Side-chain changes in a minibinder against 8-oxo-dGTP diphosphatase

The target was 8-oxo-dGTP diphosphatase, with the sequence: MILVSAAIIRNTAGEILICQRGAGGSCAFLWEFPGGKQEAGETAADCLVRECREELGIEIDIVALIEQTSYTYPDNKIGLSFFAAQITGGVPQKSVHQEILWVRPAELLQYQFCPADTEIVGRLAQGE

The starting binder had the sequence: QSELQKEIKALWPELVAEAMKLGEERAKEVAKVAQEYAKRGDSKALIAYQKKEIEELKKEAAQ

A model of the two together, with the target as the first chain:
Amino acid sequence: MILVSAAIIRNTAGEILICQRGAGGSCAFLWEFPGGKQEAGETAADCLVRECREELGIEIDIVALIEQTSYTYPDNKIGLSFFAAQITGGVPQKSVHQEILWVRPAELLQYQFCPADTEIVGRLAQGE
Amino acid sequence: QSELQKEIKALWPELVAEAMKLGEERAKEVAKVAQEYAKRGDSKALIAYQKKEIEELKKEAAQ
């Protein structure tokens, strides 16, 4: 099973950072939260700190685990952990993503997310 | 509603794959238009766009 960690990052206005995937794969151009695959020897928190540095050029602190779930694709199963996080340094930069946006939680439902994110998106849109 | 979201997600890989045959810029445009339909909240209109665009992309690639 592949382990994936994702960060739910809010700014001072309460908006949530979302990222659009680029070309390639079945989730091309769909929206997701910052994160990635956990490497050998990493904790989930280490993974998120590394991915946010690499993908967005930001430093983060992990606040709390929000949700842990799994999603089954035809060829594999992924375990997903969603963490509340805060930026402690830097400003998010677009580098590997097609777009990045700050959006109000209620507006999340206006975006097409990767299938694995459906439940957390619904929870966040309801104010959780 | 839930079935409509499942259909949207099922059509997405084919939509993007067909657009990518014509180039990455075309795929970006298609994804942008699809996002505009999603923002309206009209799932049936988004599905109709996806189906129509897949057929148009296939015709274009066959020329």

All structures and binding changes described here came from a model's predictions of each interface, and none was measured.

The first candidate carried L46Q and was expected to enhance affinity. Leu46, in the binder's third helix, had rested against target Gln112, and glutamine formed a hydrogen bond with it instead. An amide can both donate and accept hydrogen bonds, which probably made it a better partner than leucine for another amide. Binder Trp12 also shifted its packing from target Phe29 to Gln112. This became the best design so far.

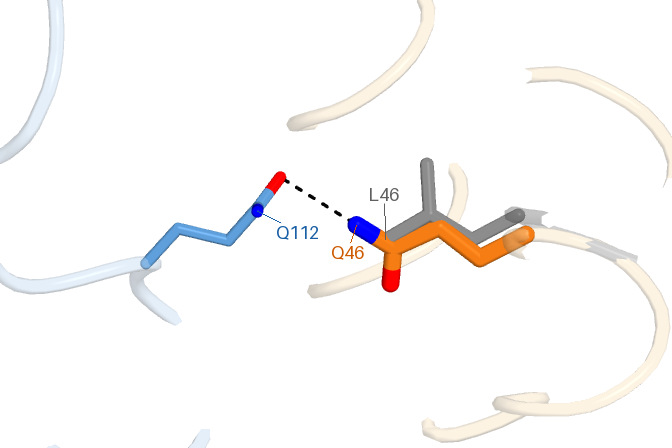
L46Q beside target Gln112, with the old side chain in gray, the new one in orange and target residues in blue. In every panel, a dashed line is a polar contact in that particular model; a bond that most other predictions lack is treated as absent in the text.

W12I, made on that design, was expected to reduce affinity greatly. Trp12, in the first helix, had hydrogen-bonded to the backbone of target Ala28 and lain against Leu30 and Gln112. With isoleucine, the binder could not be placed reliably. Isoleucine has neither a ring NH to donate nor a broad, flat face, and both losses may have counted. Trp12 was retained.

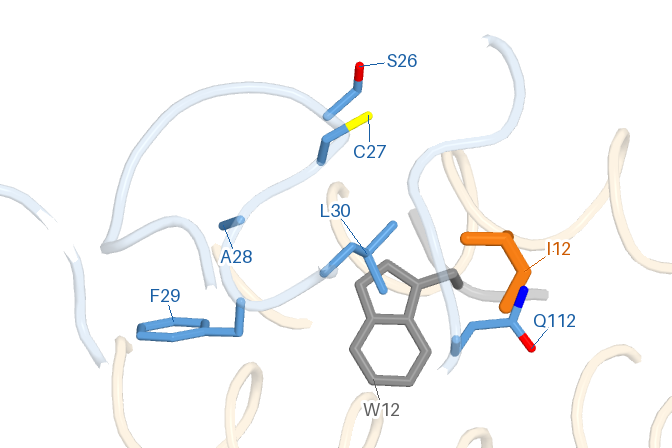
W12I near target Ala28, Phe29, Leu30 and Gln112.

The change A48E was expected to leave affinity essentially unchanged. Neither alanine nor glutamate at this third-helix position made a lasting contact with the target, so the added charge apparently had nothing to engage. The change was not carried forward.

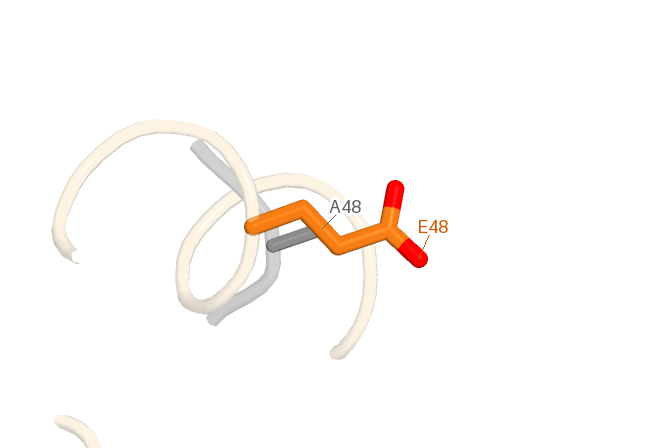
A48E, with no target residue close enough to be drawn.

With K39L, a large reduction in affinity was predicted. Lys39, in the second helix, had lain against target Tyr111, and the leucine candidate had no dependable bound arrangement. Lysine can lay its flexible chain along an aromatic ring while keeping its charge in water, something a shorter, branched hydrocarbon might not reproduce. Lys39 stayed.

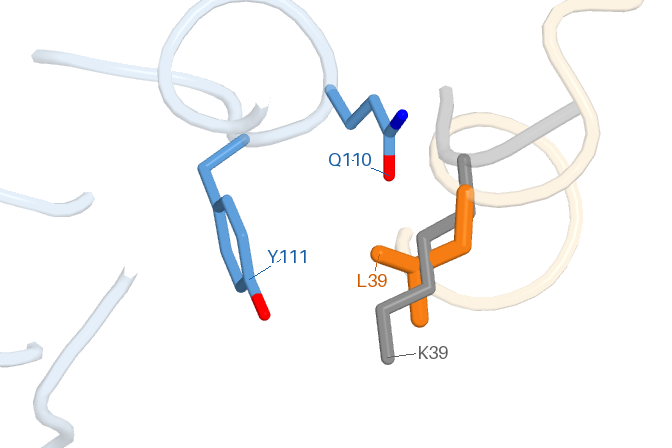
K39L beside target Gln110 and Tyr111.

The next candidate, A38D, was expected to lower affinity sharply. Ala38 of the second helix had only grazed target Leu109, Gln110 and Gln112, yet aspartate left the binder's position uncertain. A larger, charged group may have been hard to accommodate so near the target, and aspartate also favors helices less than alanine does. It was not adopted.

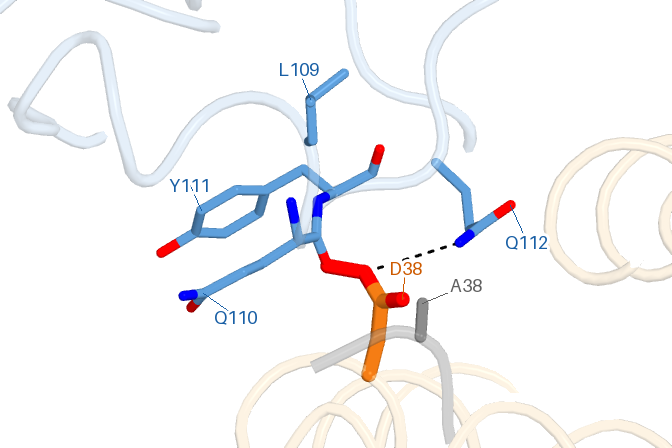
A38D near target Leu109, Gln110, Tyr111 and Gln112.

Q35R and Q50L were tried together, and the pair was expected to reduce affinity greatly. Gln35, in the second helix, had hydrogen-bonded to the backbone of target Gln110 and Gln112 while resting on Tyr111. Gln50, in the third helix, had merely brushed Gln112. No convincing complex emerged. Arginine is longer than glutamine and its side chain cannot accept hydrogen bonds, making it a plausible cause, but the effects were not separated. Neither change was kept.

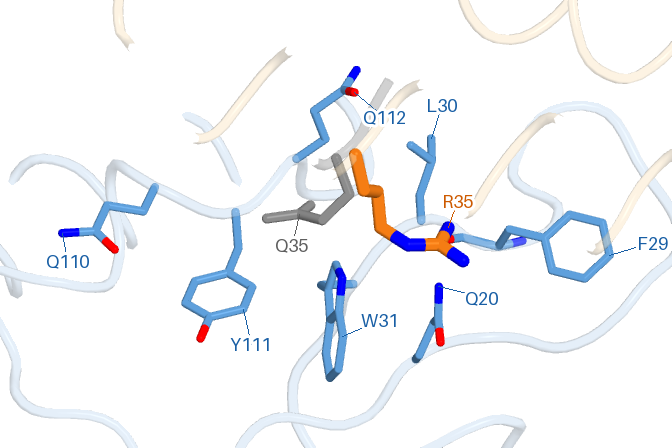
Q35R, with the variant laid onto the earlier design's pose, near target Trp31, Gln110, Tyr111 and Gln112.

Another candidate combined Q35N with K39Q, and its predicted affinity fell steeply. The model again could not settle on a placement. Asparagine preserved the amide at position 35 but shortened its reach toward the target backbone, while glutamine removed the charge from the residue that had lain on target Tyr111. Either could have been responsible, and both were discarded.

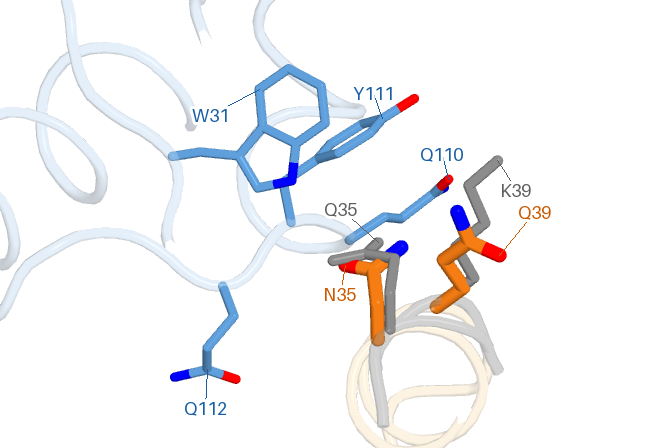
Q35N and K39Q near target Trp31, Gln110, Tyr111 and Gln112.

Q35F, made alone, was expected to reduce affinity by a wide margin. Phenylalanine packed against target Leu30 and Gln112, but the backbone hydrogen bonds and Tyr111 contact of Gln35 disappeared. Elsewhere, binder Lys9 gained a hydrogen bond to target Thr118, and binder Trp12 lost touch with Gln112. The result suggested that nonpolar packing could not replace a side chain able to pair with the target's backbone. Gln35 remained.

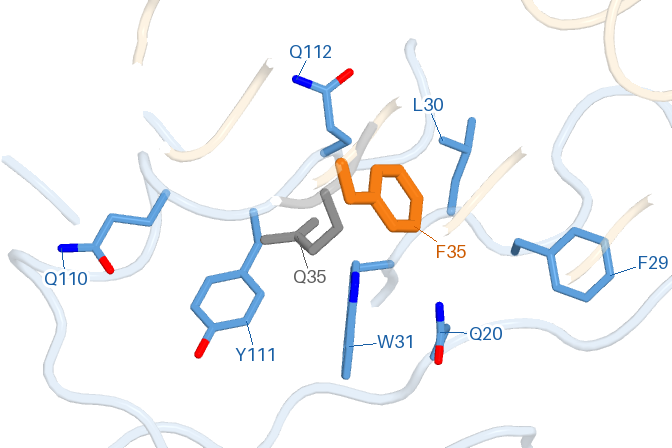
Q35F among target Leu30, Gln110, Tyr111 and Gln112.

For E24M, the expectation was a large loss of affinity. Glu24, in the second helix, had leaned on Ala23 in a target loop, and the methionine candidate gave no trustworthy complex. Methionine could in principle have made similar contact, so the packing did not explain the result. The change was dropped.

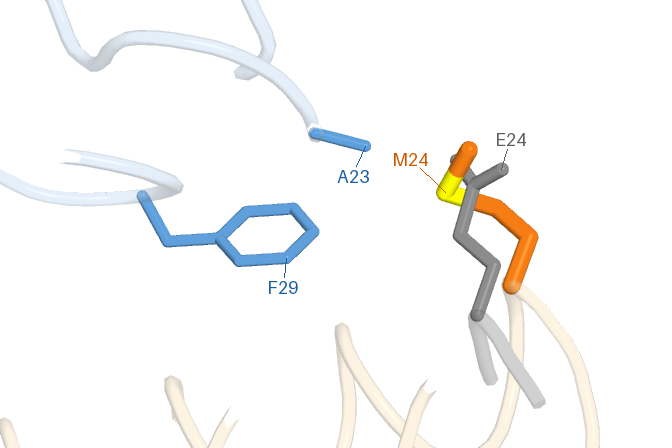
E24M near target Ala23 and Phe29.

The combination of E24D and Q50M was expected to reduce affinity. Aspartate kept the negative charge but, being one carbon shorter, no longer held contact with target Ala23. Met50 gave up the faint contact of Gln50 with target Gln112, while binder Lys9 gained a hydrogen bond to target Thr118. Taken with E24M, this hinted that position 24 needed both length and charge, although Q50M might have contributed. The best design so far still carried only L46Q.

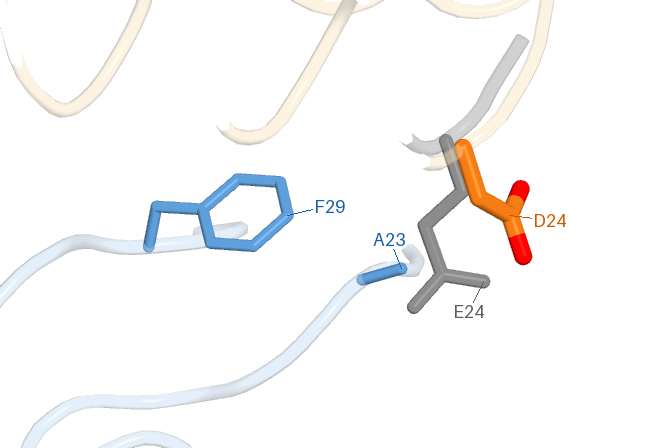
E24D near target Ala23 and Phe29.

K28E was then paired with Q50M, and this candidate was expected to enhance affinity. Lys28, in the second helix, had packed against target Phe29 and Gln98. Glutamate preserved that packing and added a hydrogen bond to Gln98, whose amide can donate to a carboxylate. Met50 made no lasting target contact, so K28E seemed the likelier source of the gain, though it was not tested alone.

The rest of the interface shifted too. In the binder's first helix, Gln5 gained a hydrogen bond to target Gln112, Ile8 packed against that residue, and Lys9 bonded to target Thr118. Binder Met20 and Ala27 lost their packing on target Ala23 and Phe29, respectively, and binder Gln35 lost its bond to the target's Gln110 backbone. Both changes joined L46Q in the best design so far.

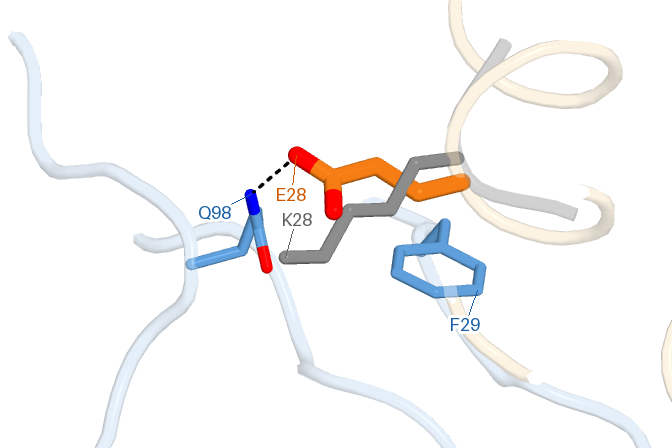
K28E beside target Phe29 and Gln98.

A candidate bearing I8G and E28I was expected to reduce affinity severely. It could not be positioned with any certainty. Glycine removed the side chain that had rested on target Gln112 and may have loosened the first helix, while isoleucine could not supply the hydrogen bond to target Gln98. Their separate shares were unknown, and neither was retained.

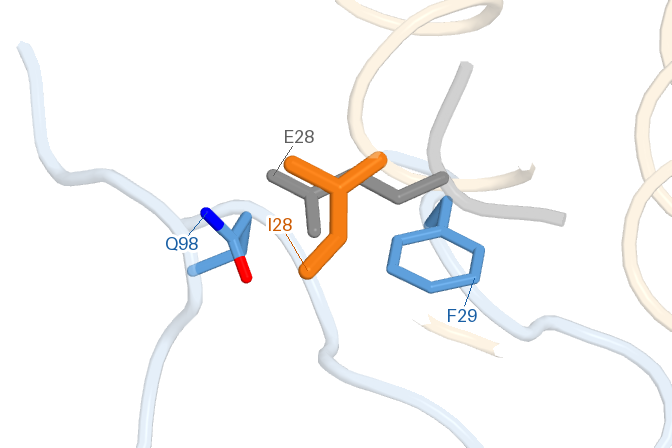
E28I beside target Phe29 and Gln98.

E28Y, on its own, lowered the expected affinity. Tyrosine still packed against target Phe29 and Gln98, but the hydrogen bond to Gln98 was gone. New contacts of binder Val16 with target Phe29 and of binder Met20 with target Ala23 did not compensate. Lysine and tyrosine had both packed here without forming that bond, which supported the inference that glutamate was valuable for making it. Glu28 was kept.

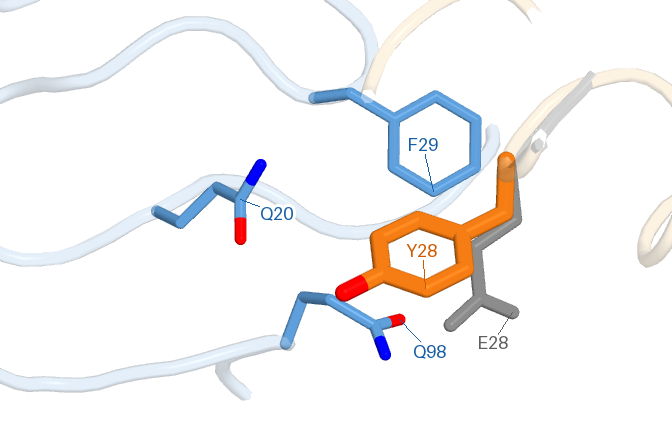
E28Y near target Gln20, Phe29 and Gln98.

The change V16Y was expected to cause a large drop in affinity. Val16, in the first helix, had lightly touched the target loop at Gly25, Ser26 and Ala28. With tyrosine, no reliable complex was found. The ring was probably too bulky for the space beside the loop, a reminder that light contact need not mean spare room. Valine stayed.

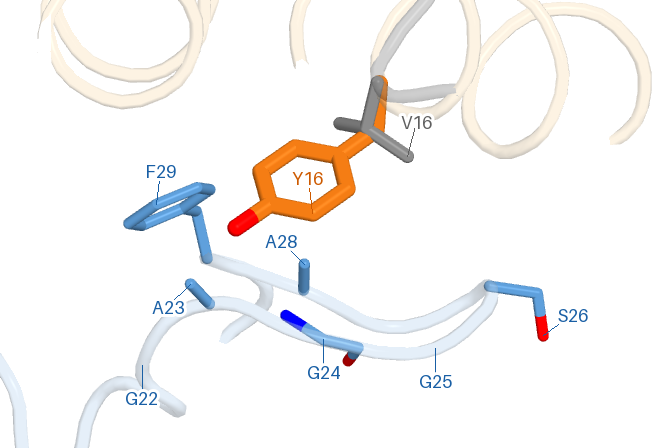
V16Y, with the variant laid onto the earlier design's pose, near target Gly25, Ser26, Ala28 and Phe29.

With Q5T, affinity was expected to fall markedly. Gln5, near the start of the first helix, had hydrogen-bonded to target Gln112, and the threonine candidate lacked a well-defined placement. Threonine is polar too, but its hydroxyl sits close to the backbone and probably could not span the same distance. The change was set aside.

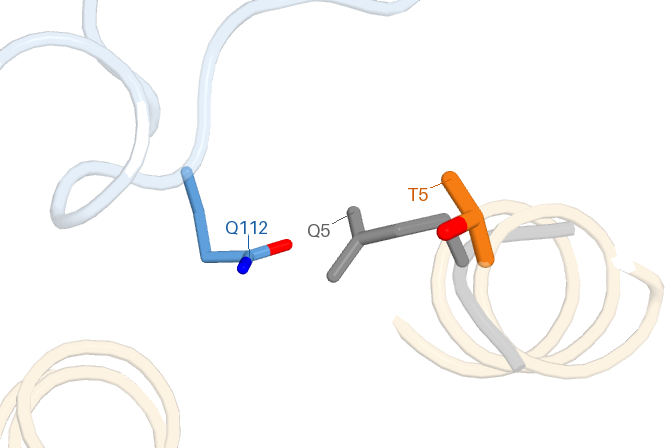
Q5T near target Gln112.

Next came A27W, which was expected to reduce affinity greatly. Ala27, in the second helix, had made only glancing contact with target Phe29. Tryptophan might have offered that ring an aromatic partner, but the model found no secure arrangement, possibly because so large a side chain crowded the interface. Ala27 was retained.

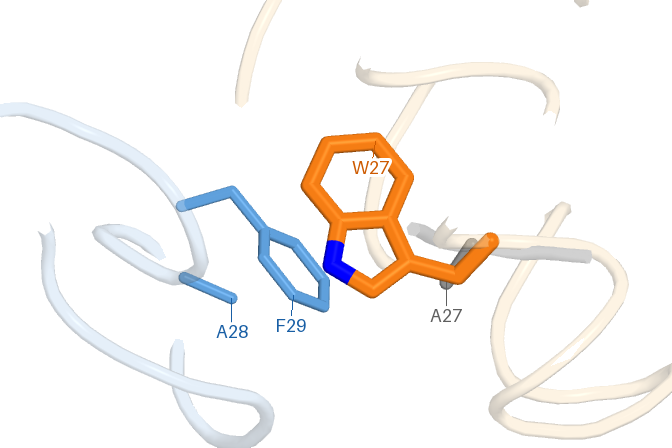
A27W, with the variant laid onto the earlier design's pose, near target Ala28 and Phe29.

An enhancement of affinity was predicted for K9H. Lys9, in the first helix, had packed against target Pro115 and Thr118 and hydrogen-bonded to the latter. Histidine kept the Pro115 contact and exchanged Thr118 for hydrogen bonds to Gln112 and the backbone of Phe113. Its compact ring can both donate and accept, and it probably suited this loop better than a long, flexible lysine. K9H was added to the best design so far.

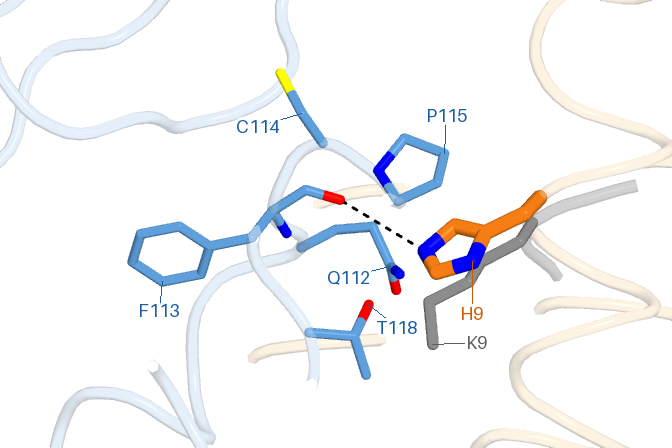
K9H among target Gln112, Phe113, Pro115 and Thr118.

A27K was expected to reduce affinity substantially. Where alanine had just grazed target Phe29, lysine packed against Phe29 and Ala23 and hydrogen-bonded to the Ala23 backbone. Binder Glu24, however, lost its own contact with Ala23. The added contacts did not account for the decline, but together with A27W the result suggested that a large side chain here disturbed the surrounding fit. It was not carried forward.

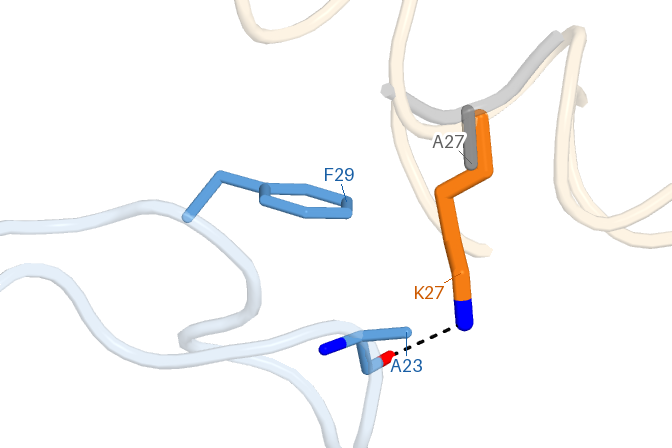
A27K beside target Ala23 and Phe29.

The candidate with W12H was expected to reduce affinity. Histidine preserved the hydrogen bond to the backbone of target Ala28 and the packing on Leu30, but lost the contacts that tryptophan had made with Phe29 and Gln112. Binder Gln35 gave up its bond to the target's Phe29 backbone and its packing on Gln112, bonding instead to Trp31 and the Gln110 backbone, and binder Ala27 settled against Phe29. The loss was milder than with W12I on an earlier design, suggesting that the ring NH and the breadth of tryptophan each contributed. Trp12 was kept.

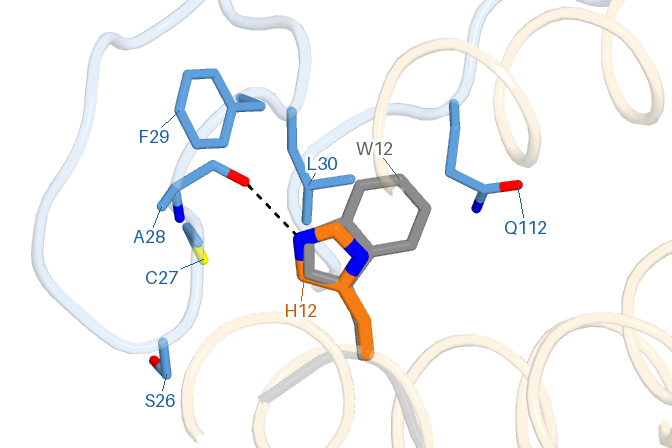
W12H near target Ala28, Phe29, Leu30 and Gln112.

The best design overall carried K9H, K28E, L46Q and Q50M. It had a confidently modelled interface and was expected to have much greater affinity than the starting binder. Its sequence was: QSELQKEIHALWPELVAEAMKLGEERAEEVAKVAQEYAKRGDSKAQIAYMKKEIEELKKEAAQ

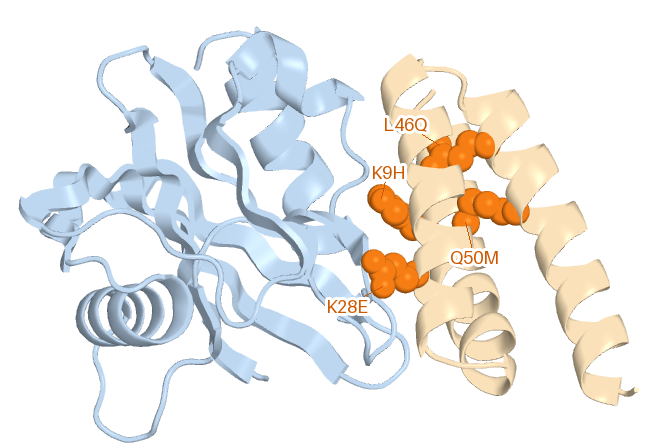
The final complex, with the target in pale blue, the binder in pale orange and the side chains that differ from the start as orange spheres.

Against this target, the predictions favored a binder that surrounded target Gln112 with polar partners of suitable reach. Binder Gln5, His9 and Gln46 hydrogen-bonded to that residue, Gln35 bonded to its backbone, and Ile8, Trp12 and Ala38 packed against it. His9 also reached target Phe113 and Pro115, while binder Lys39, best left as lysine, formed a main-chain hydrogen bond with target Gln110. Around target Phe29, the predictions favored a broad aromatic donor at binder position 12, where tryptophan bonded to the target's Ala28 backbone, and glutamate at position 28, which bonded to target Gln98. Glutamate was also preferred at position 24, beside target Ala23, and small side chains at positions 16, 27 and 38. Binder Pro13 and Ala31 made contacts but were never varied, and positions 48 and 50 offered no lasting contact.

The changes to avoid, by these predictions, were adding bulk or charge at the small positions, shrinking Trp12, shortening Gln5, and replacing Gln35, Glu24 or Lys39 with hydrophobic side chains. New contacts alone did not ensure higher predicted affinity, and the favored designs were those that added well-placed hydrogen bonds while keeping a close fit around target Phe29 and Gln112.